Biochemist: The target is an alpha/beta hydrolase from Sphingobacteriaceae, possibly just one domain: MQMKFMISSFILLAGFLLKTNAQDINGTWSGLIQVPQIELPLVLHVDEVDGKYQASVDSPKQEKFGIPVDTLTFENNKLRFVLLKLSSVYEGKIVQKDSIEGTFTQRGAAIPLNLGKVKD

The starting design is a 75-residue minibinder: SNNSPADYYDLYWTKFQVGYNAKMIKKYKEQLATGEGDEDTEEKLEQAKENYAYWVAKLPKIKRKMEEKARESKQ

The two are predicted to dock like this:
Amino acid sequence: MQMKFMISSFILLAGFLLKTNAQDINGTWSGLIQVPQIELPLVLHVDEVDGKYQASVDSPKQEKFGIPVDTLTFENNKLRFVLLKLSSVYEGKIVQKDSIEGTFTQRGAAIPLNLGKVKD
Amino acid sequence: SNNSPADYYDLYWTKFQVGYNAKMIKKYKEQLATGEGDEDTEEKLEQAKENYAYWVAKLPKIKRKMEEKARESKQ
């Protein structure tokens, strides 16, 4: 009897620890790729449907919108998403609420890209 | 000219990528020549060459599209 109670208490405590790190990534994120001679805004749209993320990317200055995100993972405050159409990947980490610091890599070039959540 | 801001962003982004990968090729060749590379440096060099070729192949397509649009604006 006591062993079952102790096991149940441990499971609840472990579940509590896993809940303390969640950033809500649903919504719109924007950032600016800065390289010599040009600056490219990049906009990430994230939705969650049935516990799964769906996402798309815009590059407004290039007049490219709704580029599908093929893979998105968010775990341990780390965001990773893949754009197969652009041969690119983003990898970033939550540094404070609504703020991600990371790297955009496309066909060799690895460029800093920080994302901020767009206020509604 | 009929060229849009987006046409220039595509051109300059492609030129940036060409230059970046050219620098990576040079970097990895130097590492191999001096023995400063690691066990992945040859693979990184081949990847940089492939990426360079990808971006270089885009340049004539972009320039031709932009040249054609510029010619149409002389009507």
């Amino acid at each position: 009897m006591q062993m079952k109670f102790m096991i149940s208490s441990f499971i609840l405590l472990a579940g509590f620890l896993l809940k303390t790190n969640a950033q809500d990534i649903n919504g719109t994120w924007s950032g600016l790729i800065q390289v010599p001679q040009i600056e490219l805004p990049l906009v990430l749209h994230v939705d969650e449907v049935d516990g799964k993320y769906q996402a798309s990317v815009d590059s407004p200055k290039q007049e490219k919108f709704g580029i599908p995100v093929d893979t998105l993972t968010f775990e341990n405050n780390k965001l990773r998403f893949v754009l197969l159409k652009l041969s690119s990947v983003y990898e970033g980490k939550i540094v404070q609420k609504d703020s991600i610091e990371g790297t955009f890599t496309q066909r060799g070039a690895a460029i800093p890209l920080n994302l901020g959540k767009v206020k509604d | 000219s009929n060229n849009s801001p987006a046409d220039y962003y595509d051109l300059y982004w492609t030129k940036f990528q060409v230059g970046y990968n050219a620098k990576m090729i040079k970097k990895y060749k130097e590492q191999l020549a001096t023995g400063e590379g690691d066990e992945d440096t040859e693979e990184k060099l081949e990847q940089a060459k492939e990426n360079y070729a990808y971006w270089v192949a885009k340049l004539p397509k972009i320039k031709r599209k932009m040249e054609e649009k510029a010619r149409e604006s002389k009507q």

How does it sit?

Structural biologist: Its first helix lays Tyr9, Tyr12, Trp13 and Phe16 across a hydrophobic patch that includes the target's Val35, Ile38, Leu40 and Ile111. Its second helix meets the target's Arg107 loop. All structures and binding effects here are a model's presumably reasonable guesses, not measurements.

Biochemist: The first round brings W13Y, Q17L, N51D and Y54F. What do the old residues touch?

Structural biologist: Trp13 covers the patch, and both it and Gln17 hydrogen-bond to the target's Gln106; Asn51 and Tyr54 lean on Arg107. Computed binding goes up, making this the reference, our best so far. Tyr13 covers less but keeps its hydrogen bond, Leu17 loses its own, and Phe54 stays against Arg107. Asp51 adds a salt bridge to that arginine, plausibly helping, though no swap is isolated.

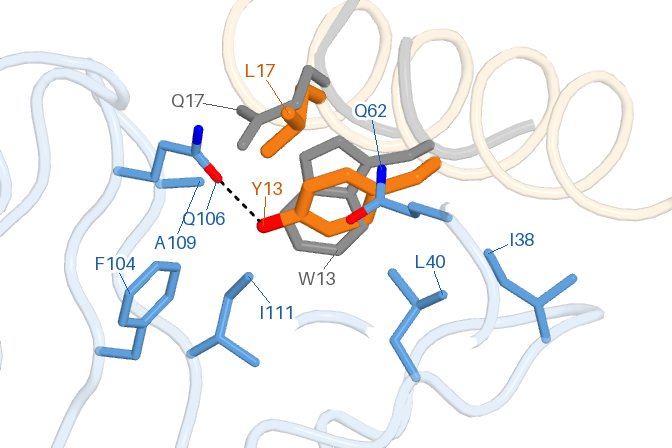
W13Y and Q17L near the target's Leu40, Gln106 and Ile111, with old side chains gray, new ones orange and target residues blue. Dashes in these pictures mark polar contacts in a single prediction; the description keeps to bonds found in a majority of the models.

Biochemist: What about A6H, L17T and F54Y? Ala6 nestles against the target's Gln62 and Glu63, Leu17 grazes Gln106, and Phe54 meets Arg107.

Structural biologist: Computed binding goes down sharply. The model cannot place the binder reliably, so no contacts explain it; histidine may crowd alanine's spot.

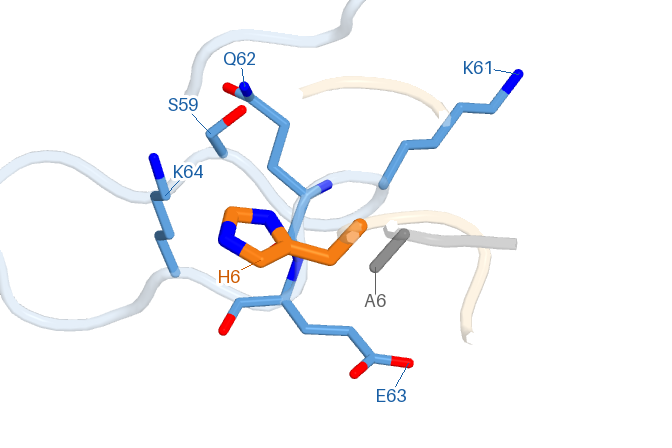
A6H overlaid on the reference pose, near Gln62 and Glu63.

Biochemist: And A6R, Y9E, F16H and L17H? Besides positions 6 and 17, these alter Tyr9, on the target's Ile38, Leu40 and Lys61, and Phe16, on Val35, Pro36 and Ile111.

Structural biologist: Down goes computed binding, a long way, leaving no trustworthy pose. Charged and polar replacements probably suit that greasy surface poorly.

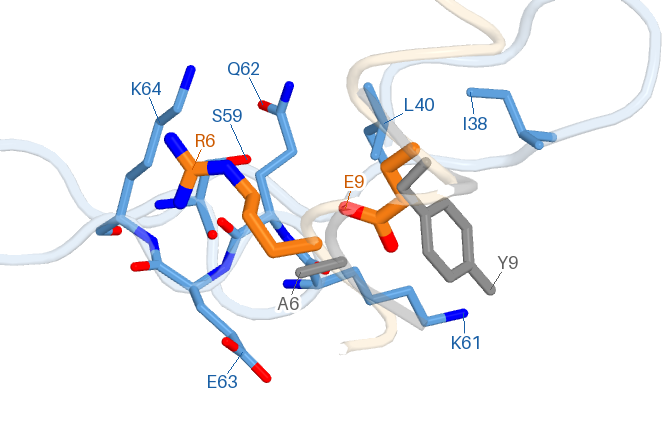
Y9E and A6R overlaid on the reference pose, near Ile38, Leu40 and Glu63.

Biochemist: Next come A6Y, F16M, D51Q and W55L. Asp51 pairs with Arg107, whose backbone accepts a hydrogen bond from the binder's Trp55.

Structural biologist: Computed binding goes far down, and the placement is uncertain. Glutamine lacks the charge and leucine the hydrogen-bond donor, which may loosen the hold on Arg107.

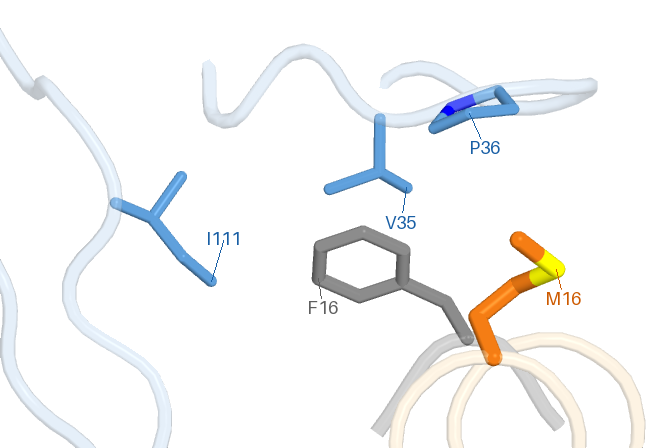
F16M overlaid on the reference pose, near Val35, Pro36 and Ile111.

Biochemist: Suppose A6E, F16Y and F54Y, at the Glu63, Val35 and Arg107 contacts respectively?

Structural biologist: That sends computed binding down. Both tyrosines keep the phenylalanines' partners, but Glu6 sits near the target's Glu63, suggesting charge repulsion.

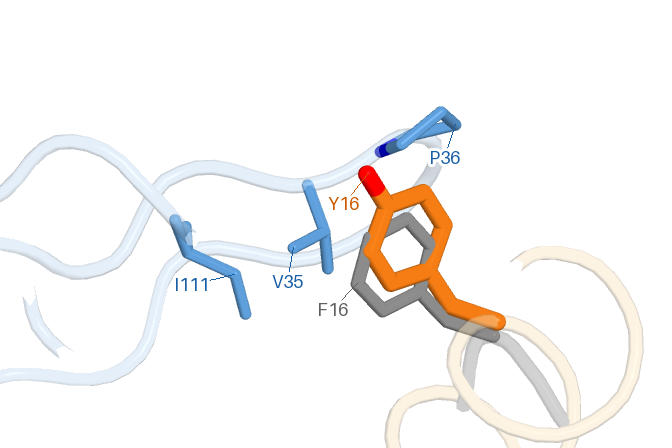
F16Y beside Val35, Pro36 and Ile111.

Biochemist: Then S4T, A6Y, Y13W and Y20M? Ser4 and Ala6 neighbor Glu63, and Tyr13 touches Leu40, Ile111 and Gln106. Tyr20 lies over the target's Gly108 and Ala109, hydrogen-bonding to Ala110's backbone.

Structural biologist: Computed binding goes down. Trp13 regains its wider coverage, but Thr4 and Tyr6 find no lasting partner, and Met20 retains only Ala109. Those losses may outweigh the bigger ring.

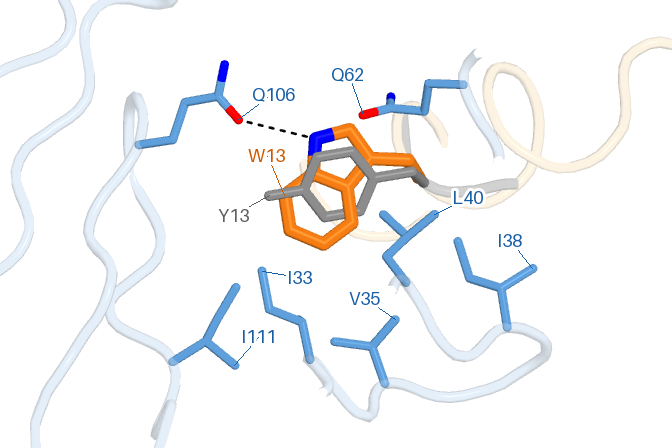
Y13W among Ile33, Val35, Ile38 and Leu40.

Biochemist: How about Y13W with N21M, F54Y and I62L? Tyr13 is on the patch, Asn21 brushes the Arg107 loop, Phe54 meets Arg107, and the binder's Ile62 is off the interface.

Structural biologist: Computed binding holds about level, so the reference stays. Trp13 again reaches Ile33, Val35 and Ile38, Met21 only skims the loop, and Trp55 loses its hydrogen bond. Either ring seems acceptable at 13.

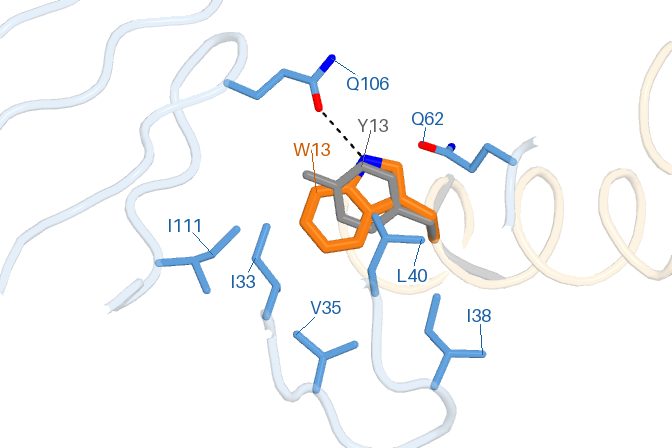
Y13W beside Val35, Ile38 and Gln106.

Biochemist: Take S4E, A6I, D10E and E50Q. Ser4 and Ala6 adjoin Glu63, Asp10 hydrogen-bonds to Gln62, and the binder's Glu50 grazes Arg107.

Structural biologist: Here computed binding goes down. Ile6 keeps alanine's neighbors, but Glu10 loses the hydrogen bond, as does Trp55. Aspartate's shorter reach may fit Gln62 better.

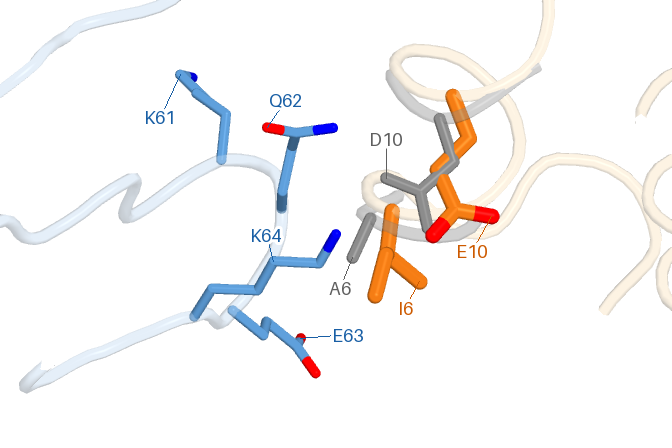
A6I and D10E near Gln62, Glu63 and Lys64.

Biochemist: What of Y12K, Y20L and D51L? Tyr12 rests against the target's Gln37 and Ile38; Tyr20 and Asp51 hold the Arg107 to Ala110 stretch.

Structural biologist: It takes computed binding steeply down, without a dependable pose. The leucines can supply neither Tyr20's hydrogen bond nor Asp51's salt bridge, a possible cause.

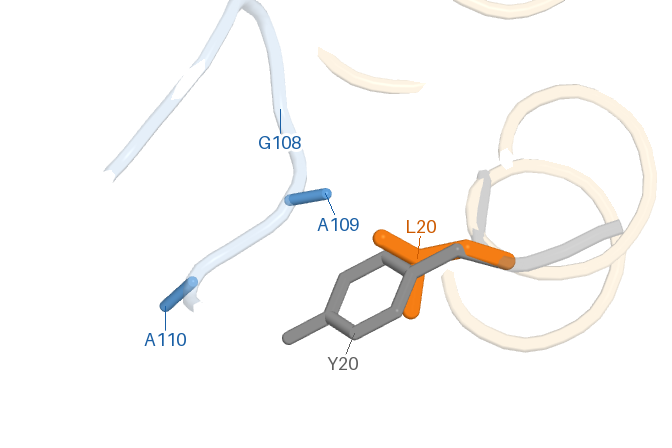
Y20L overlaid on the reference pose, near Gly108, Ala109 and Ala110.

Biochemist: And Y9K, D51E and F54L? Tyr9 hydrogen-bonds to Lys61, while the other two flank Arg107.

Structural biologist: Computed binding goes a long way down, and no convincing complex emerges. Lysine would put positive charge near Lys61, and leucine offers Arg107 no aromatic face; either could matter.

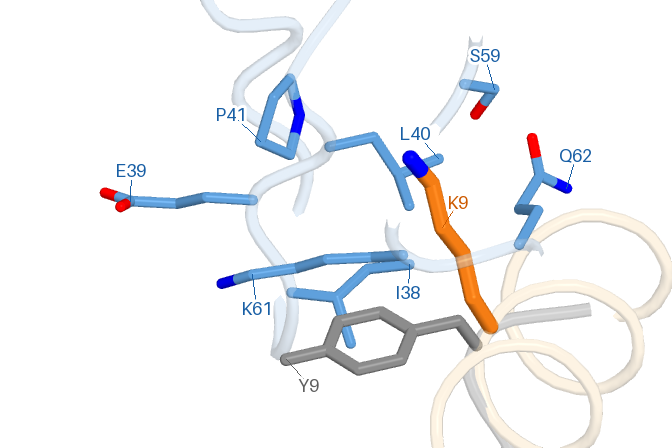
Y9K overlaid on the reference pose, near Ile38, Leu40 and Lys61.

Biochemist: Now A6Y, Y13R, F16Y and Y20A, spanning the first helix's contacts from Gln62 across the patch to Ala109.

Structural biologist: Computed binding goes down heavily. The binder shifts to another pose, with Arg13 and Tyr16 against the target's Phe65 and Ala20 adrift. Arginine probably fits the original hydrophobic patch badly.

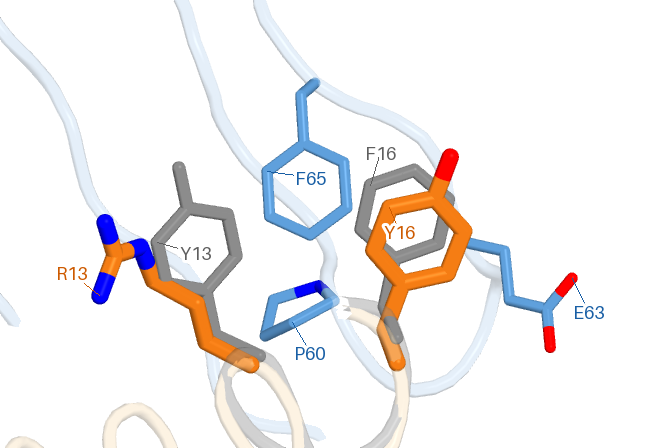
Y13R and F16Y near Glu63 and Phe65, with the old binder overlaid on the new pose.

Biochemist: What happens with D10E, F16M, Y20F and D51S, whose old residues touch Gln62, Val35, Ala110 and Arg107 respectively?

Structural biologist: By a wide margin, computed binding goes down. The pose is too uncertain to read, though losing Tyr20's hydroxyl, Phe16's ring and Asp51's charge could each contribute.

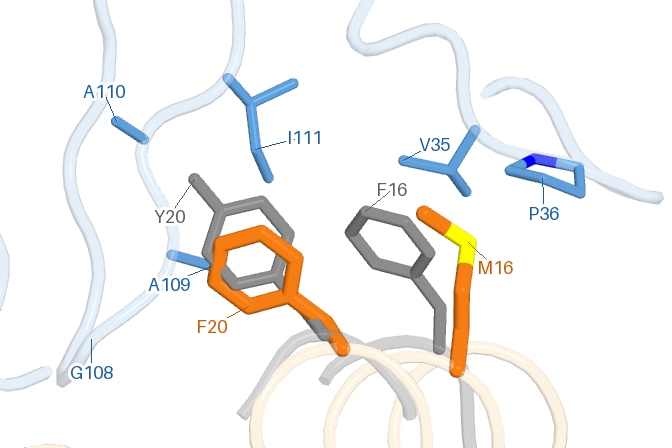
Y20F and F16M overlaid on the reference pose, near Val35, Ala110 and Ile111.

Biochemist: Consider Y9G, E50Q and D51E. Tyr9 spans Ile38, Leu40 and Lys61, and both acids are near Arg107.

Structural biologist: Computed binding goes down sharply. Glu51 keeps the salt bridge but loses Gly108, and Gly9 scarcely reaches the patch. The missing ring is a likely cause, and glycine also tends to destabilize helices.

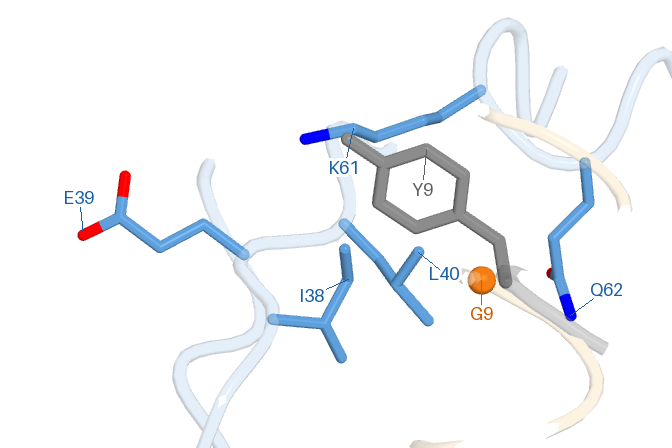
Y9G beside Ile38, Leu40 and Lys61.

Biochemist: And D10E, Y12I and W55Y? The old partners are Gln62 for Asp10, Gln37 and Ile38 for Tyr12, and Gln106 and Arg107 for Trp55.

Structural biologist: Those move computed binding down. Ile12 keeps its neighbors, and Glu10 trades its Gln62 bond for a salt bridge to the target's Lys64. Tyr55 loses Gln106 and the backbone hydrogen bond, so the indole's geometry may matter.

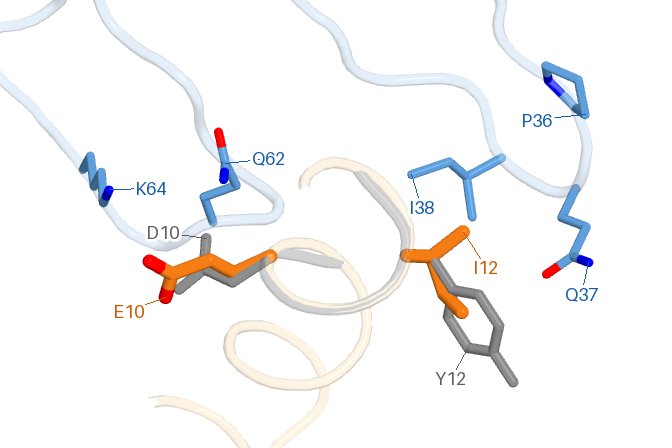
Y12I and D10E near Gln37, Ile38, Gln62 and Lys64.

Biochemist: Next are Y9K, Y12L and D51P, replacing both tyrosines on Ile38 and the acid on Arg107.

Structural biologist: Computed binding goes far down, with the binder's position unresolved. Proline removes the charge and may distort the second helix, while the first loses aromatic packing.

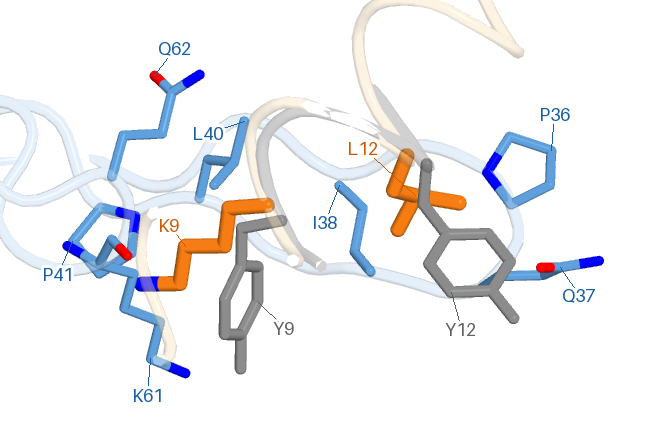
Y9K and Y12L overlaid on the reference pose, near Gln37, Ile38 and Lys61.

Biochemist: What about N3V, M24D and P60A? None of these binder residues touches the target consistently.

Structural biologist: Computed binding goes up, and this becomes the reference. Asp24 just brushes Gly108 and the others remain clear, so contacts explain little. Replacing Pro60 might steady the second helix.

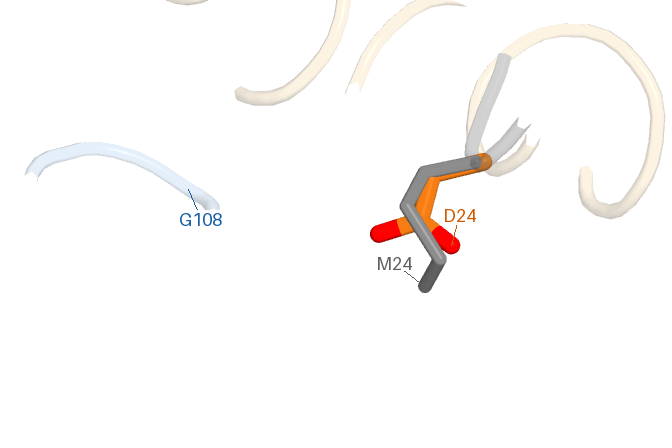
M24D near Gly108.

Biochemist: And Y9L, Y20L and W55I? The old rings hydrogen-bond to Lys61, Ala110 and Arg107 respectively.

Structural biologist: That drives computed binding far down. The replacements still touch the target, but those hydrogen bonds vanish, suggesting that hydrophobic contact alone is insufficient.

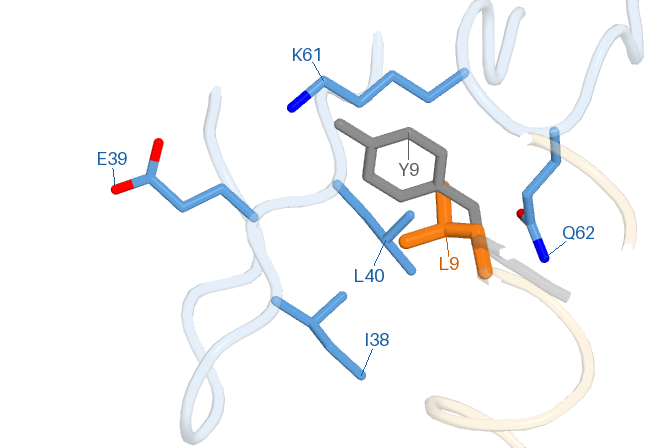
Y9L beside Ile38, Leu40 and Lys61.

Biochemist: Which design comes out best?

Structural biologist: The one carrying W13Y, Q17L, N51D and Y54F plus N3V, M24D and P60A. Its computed binding is far above the start's, with a confidently predicted interface: SNVSPADYYDLYYTKFLVGYNAKDIKKYKEQLATGEGDEDTEEKLEQAKEDYAFWVAKLAKIKRKMEEKARESKQ

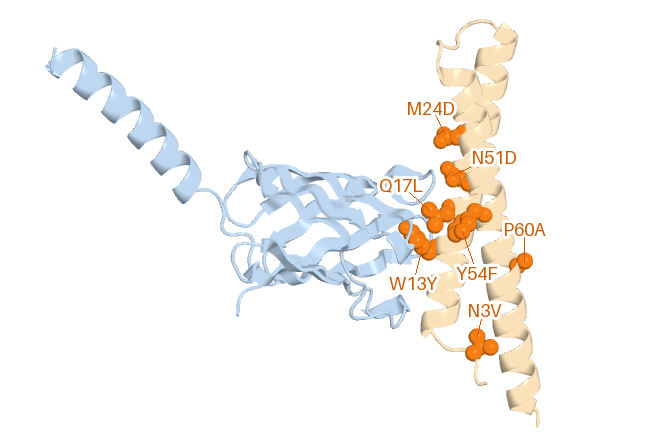
The final complex, target pale blue and binder pale orange, with side chains changed from the start as orange spheres.

Biochemist: So what does this target want?

Structural biologist: The predictions favor aromatics along its hydrophobic patch: the binder's Tyr9, Tyr12, Phe16, and tyrosine or tryptophan at 13. Tyr9, Tyr20 and Trp55 supply hydrogen bonds as well as packing. Around the target's Arg107, they favor Asp51 and an aromatic at 54; near Gln62, a small Ala6 and a short, acidic Asp10.

They disfavor bulk or charge at 6, charges on the patch, and trading the hydrogen-bonding rings for aliphatic side chains. Since swaps always come in groups, each preference remains an inference.